Scientist: The target is an RNA polymerase sigma-70 ECF-like HTH domain-containing protein: MAHSGTPAVTALLHAWAAGDVEARDRLFSQVYADLRRRAARYLRRERPDHSLQPADLVHEAYLRLTGQQRVAWQNRSQFFGIASQMMRRILVDRARAHQAAKRSGQWLTVTLDEGIVHSPPRTCEVLALDRALTELTALDPRQGRVVELRYFGGLSLEETASLLDISPTTVKREWRIAKAWLYRRLSMRPQGRE

The starting minibinder has 83 residues: SLLDFLLDDDEDDEGMKRFMRAFEYARHANSKRQFKEAKRKIREVGRETGDFELADALLKLVDEQYRYEKREYGDLGLFDDDD

Predicted starting complex, target first:
């Protein structure tokens, strides 16, 4: 039988859904490098604290995927989409915890005259993106889902289209509109006082 | 930055880059005239690319930004609403 590597991942996913813990371990061994690369990309841009490494993010996502519920896994793209959602939740949770720790001291609001020429603290960026994506999803659930899969999941337009059962042309349009919306929302000028 | 990341994933989409450059003009606008010019630029890209659906979506966002800037900064002298 001359099947490619994709059927092996799908078969392991199905066995895991049926309760086979050895299939779970084999699956993660097989996809670990891919998950770690995705985690490293996120942490270059979204790290809420200096101690969080790509392996830590993958490990935490693994624990959350395995510890709470049975997922009816269907294919590789669905798996990476859900894993990426989990990594986003972990990053947001850590940013919230970090911000709560800082709140024990009183913080002054600082206005930057030149706008954000340099990035704000990474915890602020993660929380701002999470709020903006939540707002977008409330206005347009499909656009919110497209951003989730494309930005966090790293899925191609075609993979996203297949998962959402819409055309790649529709995904491209939704993605472009959503990016413009997020760009505006995240770049809104904060001035208005003194 | 997060803003740079949003643009990096479409490095091969020259039409989107042209739209976003025109849209960025509105981000720095602080007068009614500058918002009108941003909309003109977006319409021009729409005609040149044939992507009228994206152009219309961006024009709506510019209008929302105009109303936001006028509301938040008009009374502070930070927004010129005269033609």
């Amino acid at each position: 039988m001359a099947h490619s590597g994709t059927p092996a991942v799908t078969a392991l996913l199905h066995a895991w859904a049926a309760g086979d813990v050895e299939a779970r371990d084999r699956l993660f061994s097989q996809v670990y490098a891919d998950l770690r690369r995705r985690a490293a990309r996120y942490l270059r841009r979204e790290r809420p604290d200096h101690s969080l490494q790509p392996a830590d993010l993958v490990h935490e996502a693994y624990l959350r995927l395995t510890g709470q519920q049975r997922v009816a896994w269907q294919n590789r793209s669905q798996f990476f989409g859900i894993a990426s959602q989990m990594m986003r939740r972990i990053l947001v949770d850590r940013a919230r915890a970090h911000q709560a720790a800082k709140r024990s001291g009183q913080w002054l609001t600082v206005t930057l005259d030149e706008g954000i020429v340099h990035s704000p603290p990474r915890t602020c960026e993660v929380l701002a993106l999470d709020r903006a994506l939540t707002e977008l999803t409330a206005l347009d659930p499909r656009q919110g889902r497209v951003v989730e899969l494309r930005y966090f999941g790293g899925l191609s337009l075609e993979e996203t289209a297949s998962l959402l059962d819409i055309s790649p042309t529709t995904v491209k349009r939704e993605w472009r509109i959503a990016k413009a919306w997020l760009y505006r929302r995240l770049s809104m000028r904060p001035q208005g006082r003194e | 930055s997060l803003l740079d990341f949003l643009l990096d994933d479409d490095e091969d989409d020259e039409g989107m880059k042209r739209f976003m450059r025109a849209f960025e003009y509105a981000r720095h606008a602080n007068s009614k005239r500058q918002f009108k010019e941003a909309k003109r630029k977006i319409r021009e890209v729409g005609r040149e690319t044939g992507d009228f659906e994206l152009a219309d979506a961006l024009l709506k966002l510019v209008d929302e930004q105009y109303r936001y800037e006028k509301r938040e900064y008009g009374d502070l002298g930070l927004f010129d609403d005269d033609d």

Where does it sit?

Colleague: Mainly along the target's helix from Arg173 to Ser187 and the following loop, reaching Arg45 and Tyr151 too. The site mixes positive charges with aromatic and aliphatic surfaces. All structures and binding effects here are computed, not measured.

Scientist: Each candidate faces the incumbent, the best design so far. Binder Leu58, in helix 4, grazes target Ala180. Is L58K beneficial, detrimental, or neutral?

Colleague: Detrimental, by prediction. No reliable pose emerges, but lysine may be unwelcome on such a positive surface.

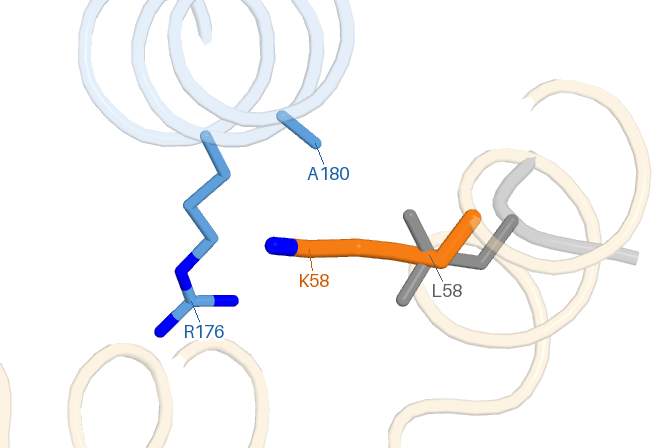
L58K near target Arg176 and Ala180, with the old side chain gray, the new one orange and target residues blue. Only one of the repeated predictions is pictured each time, with dashes for its possible hydrogen bonds; the text goes by what most predictions agree on, which may be fewer bonds.

Scientist: Binder Phe5, in helix 1, rests against target Arg45 and Tyr151, and Tyr68, in helix 4, against target Met188. Can F5M+Y68F be regarded as beneficial?

Colleague: No, it is predicted to be detrimental. Its placement is uncertain, and neither mutation can be blamed alone.

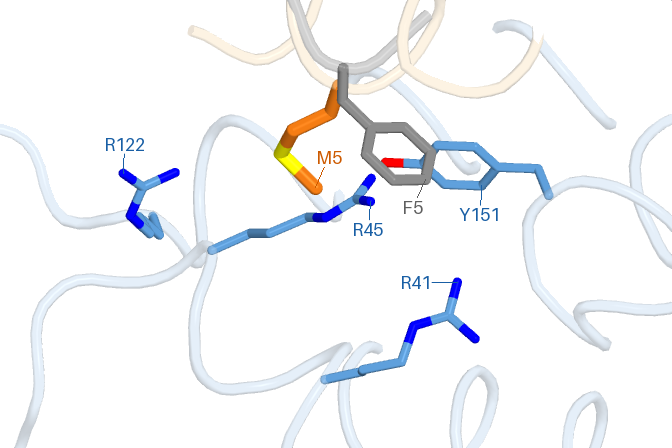
F5M with target Arg41, Arg45 and Tyr151.

Scientist: Binder loop residue Asp10 hydrogen-bonds to target Trp175 and pairs with Lys179, while Glu72, in helix 4, brushes target Gly192. Would D10L+E72Y outcompete the incumbent?

Colleague: No, it would be expected to lose. The new contacts are unresolved, though removing the salt bridge could contribute.

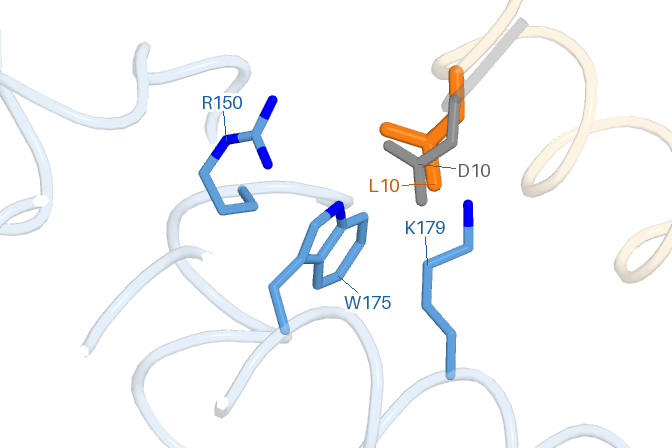
D10L with target Arg150, Trp175 and Lys179.

Scientist: In binder helix 1, Leu3 touches target Tyr183, Leu186 and Ser187, and Leu6 touches target Leu182. Real talk, is L3F+L6T bad news?

Colleague: Yes, predicted binding suffers. Without a dependable pose, I can only suggest that the bulkier ring or the smaller, polar threonine fits this greasy patch poorly.

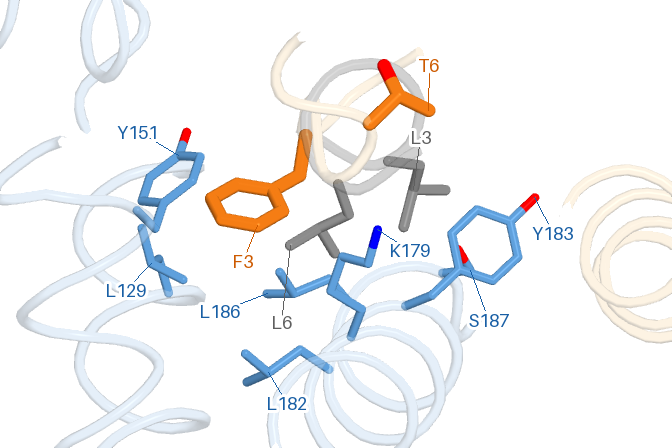
L3F+L6T with target Leu182, Tyr183, Leu186 and Ser187.

Scientist: Consider D13Y, replacing a binder loop aspartate salt-bridged to target Arg176. Does it raise, lower, or preserve binding?

Colleague: Lowers it, in the predictions. Tyrosine's position is uncertain, but it cannot supply the negative charge, which probably matters.

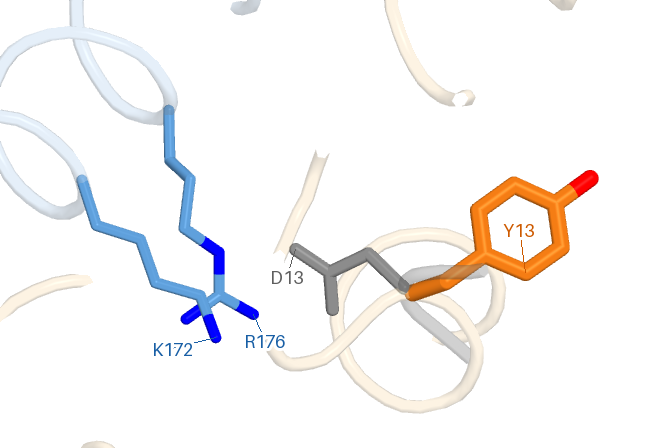
D13Y laid onto the incumbent's pose, with target Lys172 and Arg176.

Scientist: F5M+E24H changes binder Phe5 again, plus Glu24 in helix 2, which hydrogen-bonds to target Tyr183. Determine whether binding rises.

Colleague: No, computed binding falls, with no trustworthy arrangement. Both candidates containing F5M lose, but neither isolates it.

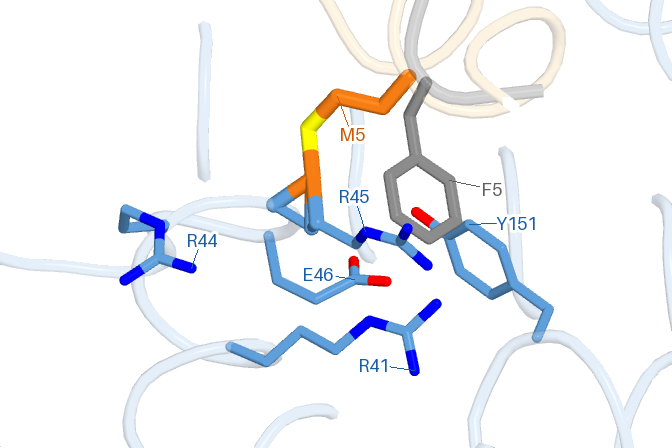
F5M with target Arg44, Arg45 and Tyr151.

Scientist: F5S alone removes that ring from target Arg45 and Tyr151. Choose a label: beneficial, detrimental, or neutral.

Colleague: Neutral, as modelled, so the incumbent stays. Binder Ser5 hydrogen-bonds to target Tyr151, and binder Leu6 now leans on that tyrosine. These contacts may compensate for the ring.

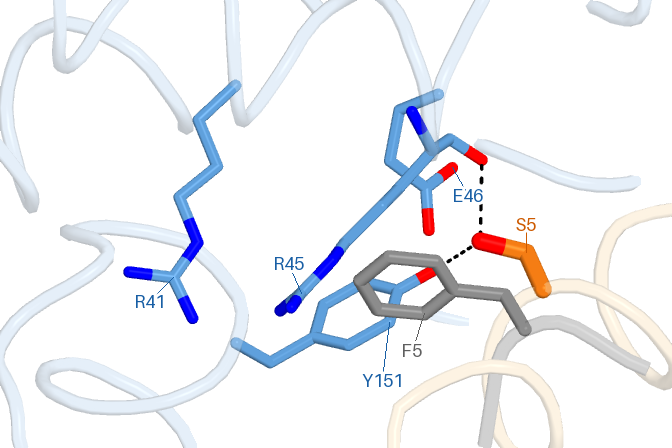
F5S with target Arg45 and Tyr151.

Scientist: Binder Leu54, in helix 4, lies against target Arg176. Can L54H count as beneficial?

Colleague: No, the prediction is detrimental. No clear pose results; polar histidine may suit arginine's hydrocarbon stem less well.

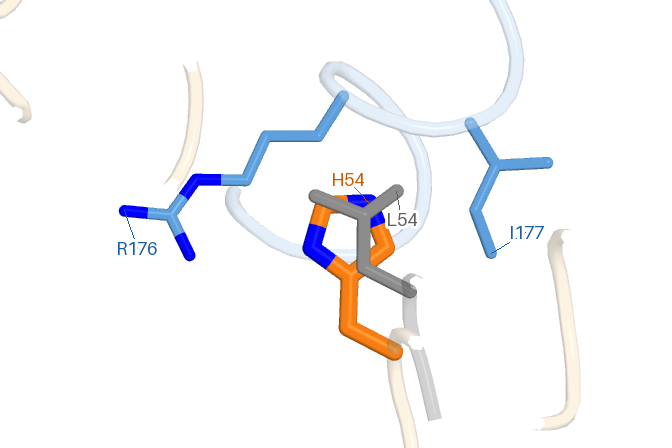
L54H with target Arg176 and Ile177.

Scientist: On the same helix, binder Leu61 nestles among target Ala180, Trp181 and Arg184. Would L61Y outcompete the incumbent?

Colleague: No, it is predicted to lose. The geometry is uncertain, but tyrosine may be too large for that space.

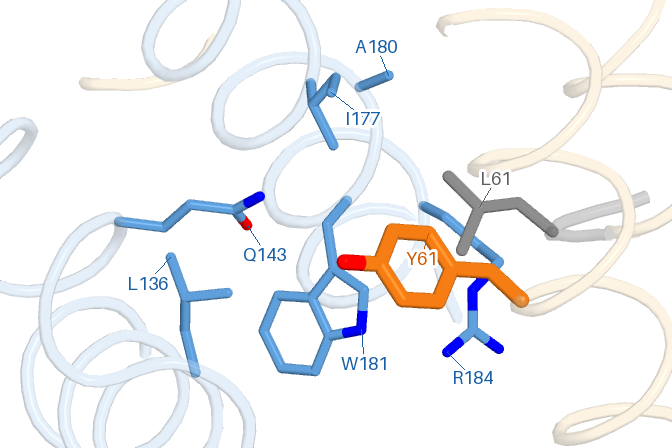
L61Y with target Ala180, Trp181 and Arg184.

Scientist: Binder Gln65, in helix 4, hydrogen-bonds to target Arg184, and loop residue Leu78 skims target Arg189. Is Q65Y+L78E bad news?

Colleague: Yes, modelled binding suffers. Losing glutamine's hydrogen bond could matter, but paired mutations and an unreliable pose leave the cause open.

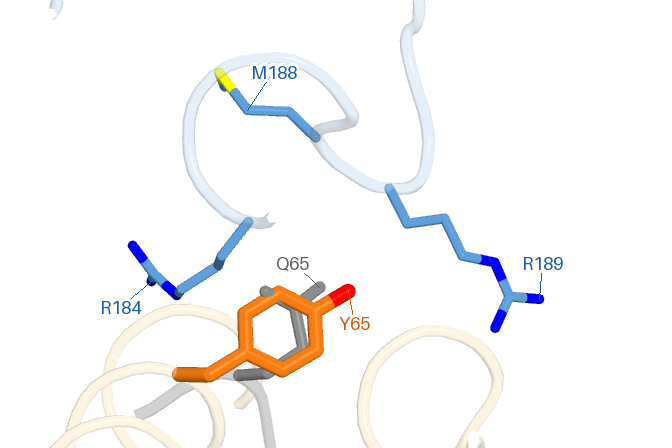
Q65Y with target Arg184, Met188 and Arg189.

Scientist: Binder loop residue Asp8 forms a salt bridge with target Arg45, and Met16, in helix 2, contacts target Arg176 and Lys179. Does D8F+M16Y raise, lower, or preserve binding?

Colleague: Raises it greatly, by prediction, making this the incumbent. Binder Phe8 lies against target Arg45, Tyr151 and Trp175, with a backbone hydrogen bond to Lys179, while Tyr16 rests on target Arg176. Helix 1 contacts shift: binder Phe5 gains target Lys179 and Leu182, Leu2 trades target Leu129 for Tyr183, and Leu3 loses target Tyr183 and Leu186. Covering the aromatic patch plausibly outweighs the lost salt bridge, though either mutation could drive the gain.

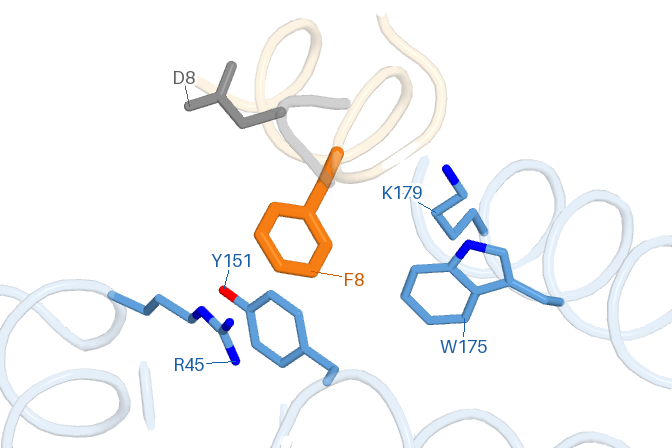
D8F with target Arg45, Tyr151, Trp175 and Lys179.

Scientist: Binder Arg27, in helix 2, touches target Tyr183 and Ser187, hydrogen-bonding to the tyrosine. Determine whether binding rises after R27M.

Colleague: Yes, predicted binding rises, and R27M is carried forward. Met27 settles against target Tyr183 and Arg184. Binder His28 gains a hydrogen bond to Tyr183, and the binder's Leu78 backbone gains one to target Arg189. Methionine probably provides packing without bringing positive charge near Arg184.

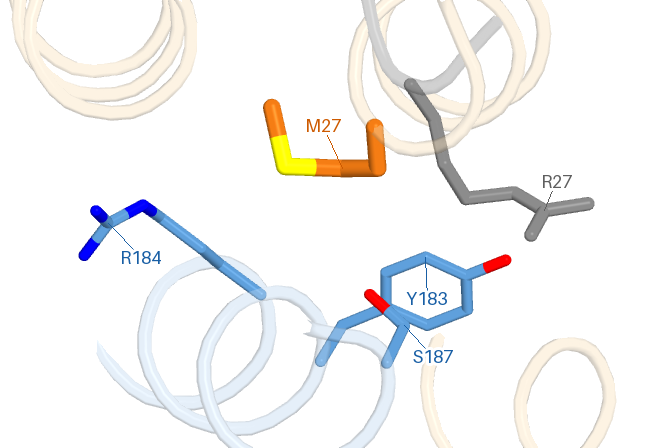
R27M with target Tyr183, Arg184 and Ser187.

Scientist: In binder helix 4, Glu69 pairs with target Arg189, while Tyr73 contacts target Arg189 and Gly192 and hydrogen-bonds to Pro190's backbone. Is E69L+Y73F beneficial, detrimental, or neutral?

Colleague: Neutral in the predictions, so it is not kept. Neither new residue holds a steady contact, and binder His28, Tyr68 and Leu78 lose hydrogen bonds. The contacts don't explain why this is tolerated.

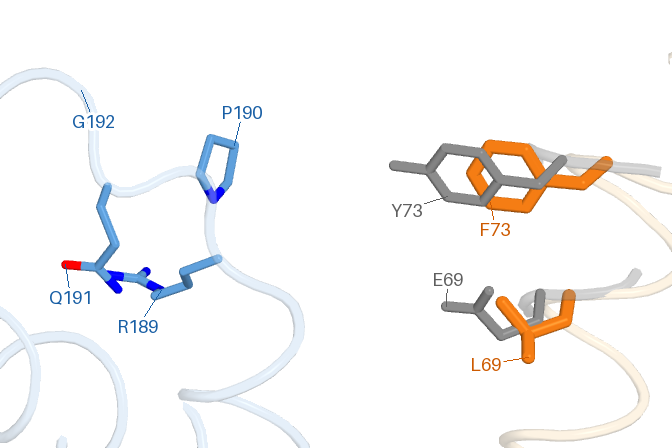
E69L+Y73F with target Arg189, Pro190, Gln191 and Gly192.

Scientist: Binder loop residue Asp80 has no lasting target contact. Can D80R be regarded as beneficial?

Colleague: No, it is computed to be inconsequential, and the incumbent stands. Arg80 also makes no stable contact, and binder Leu78 loses its backbone bond to target Arg189. The charge may be too distant to matter.

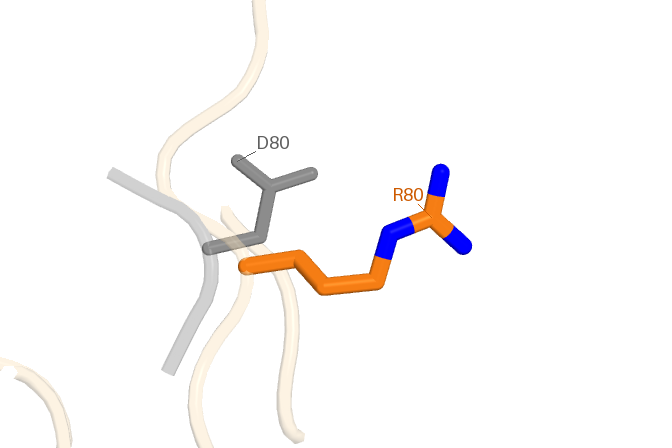
D80R, with no target residue close enough to draw.

Scientist: Binder Leu54 now only brushes target Arg176 and Ile177. Binder Tyr68 rests on target Met188 and hydrogen-bonds to the backbones of Arg189 and Gln191. Would L54A+Y68A outcompete the incumbent?

Colleague: No, it would be expected to lose. Ala54 has no steady partner, Ala68 just reaches target Arg184, and binder Glu69, Tyr73 and Leu78 lose contacts with target Arg189. A looser hold on the target's loop is plausible, but L54A may contribute.

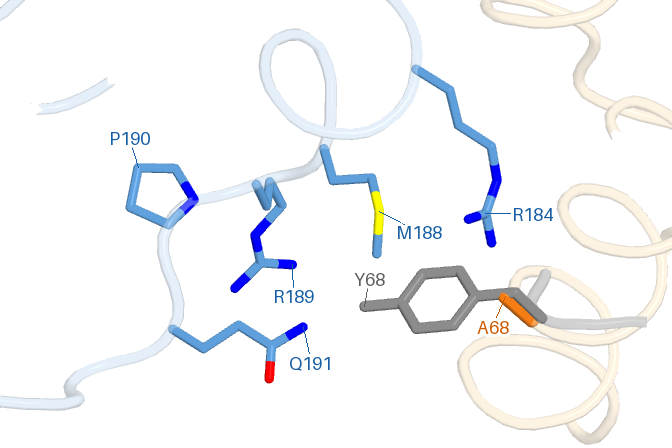
Y68A with target Arg184, Met188, Arg189 and Gln191.

Scientist: Binder Asp75, in helix 4, makes no persistent target contact. Frankly, is D75P bad news?

Colleague: No, good news: predicted binding rises, and it becomes the incumbent. Pro75 has no steady contact either, but binder Tyr68 gains packing against target Gln191. Proline might restrain the helix's end, though the contacts alone don't establish a cause.

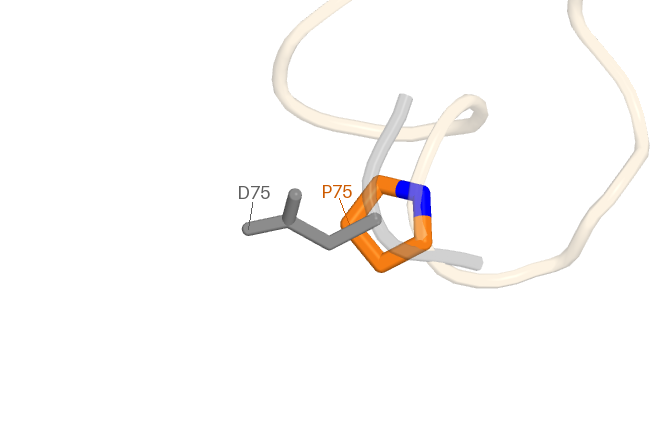
D75P, with no target residue near enough to show.

Scientist: Which design comes out best overall?

Colleague: The one carrying D8F+M16Y+R27M+D75P, predicted to bind far better than the start: SLLDFLLFDDEDDEGYKRFMRAFEYAMHANSKRQFKEAKRKIREVGRETGDFELADALLKLVDEQYRYEKREYGPLGLFDDDD

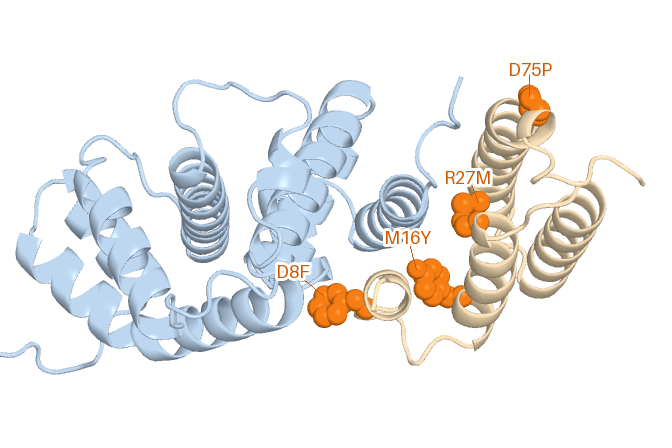
The final complex, with the target pale blue, the binder pale orange and side chains that differ from the start as orange spheres.

Scientist: What does this target want from a binder?

Colleague: The predictions favor nonpolar packing bordered by acidic residues. They prefer aromatics at binder positions 8 and 16, assessed only together, against the target's Tyr151 and Trp175 patch and its Arg176. They favor uncharged methionine at 27 beside target Tyr183 and Arg184, leucines at 54, 58 and 61, and proline at 75, off the interface.

They also favor keeping binder Asp13 for target Arg176. With evidence only from paired mutations, they support binder Leu6 and Asp10 near target Lys179, Gln65 at target Arg184, and Tyr68 along the target's loop. Binder positions 5, 69, 73 and 80 tolerate at least some change. The predictions discourage positive charge at binder positions 27 and 58, histidine at 54, a bulky tyrosine at 61, and giving up the acids that face target Arg176 and Lys179.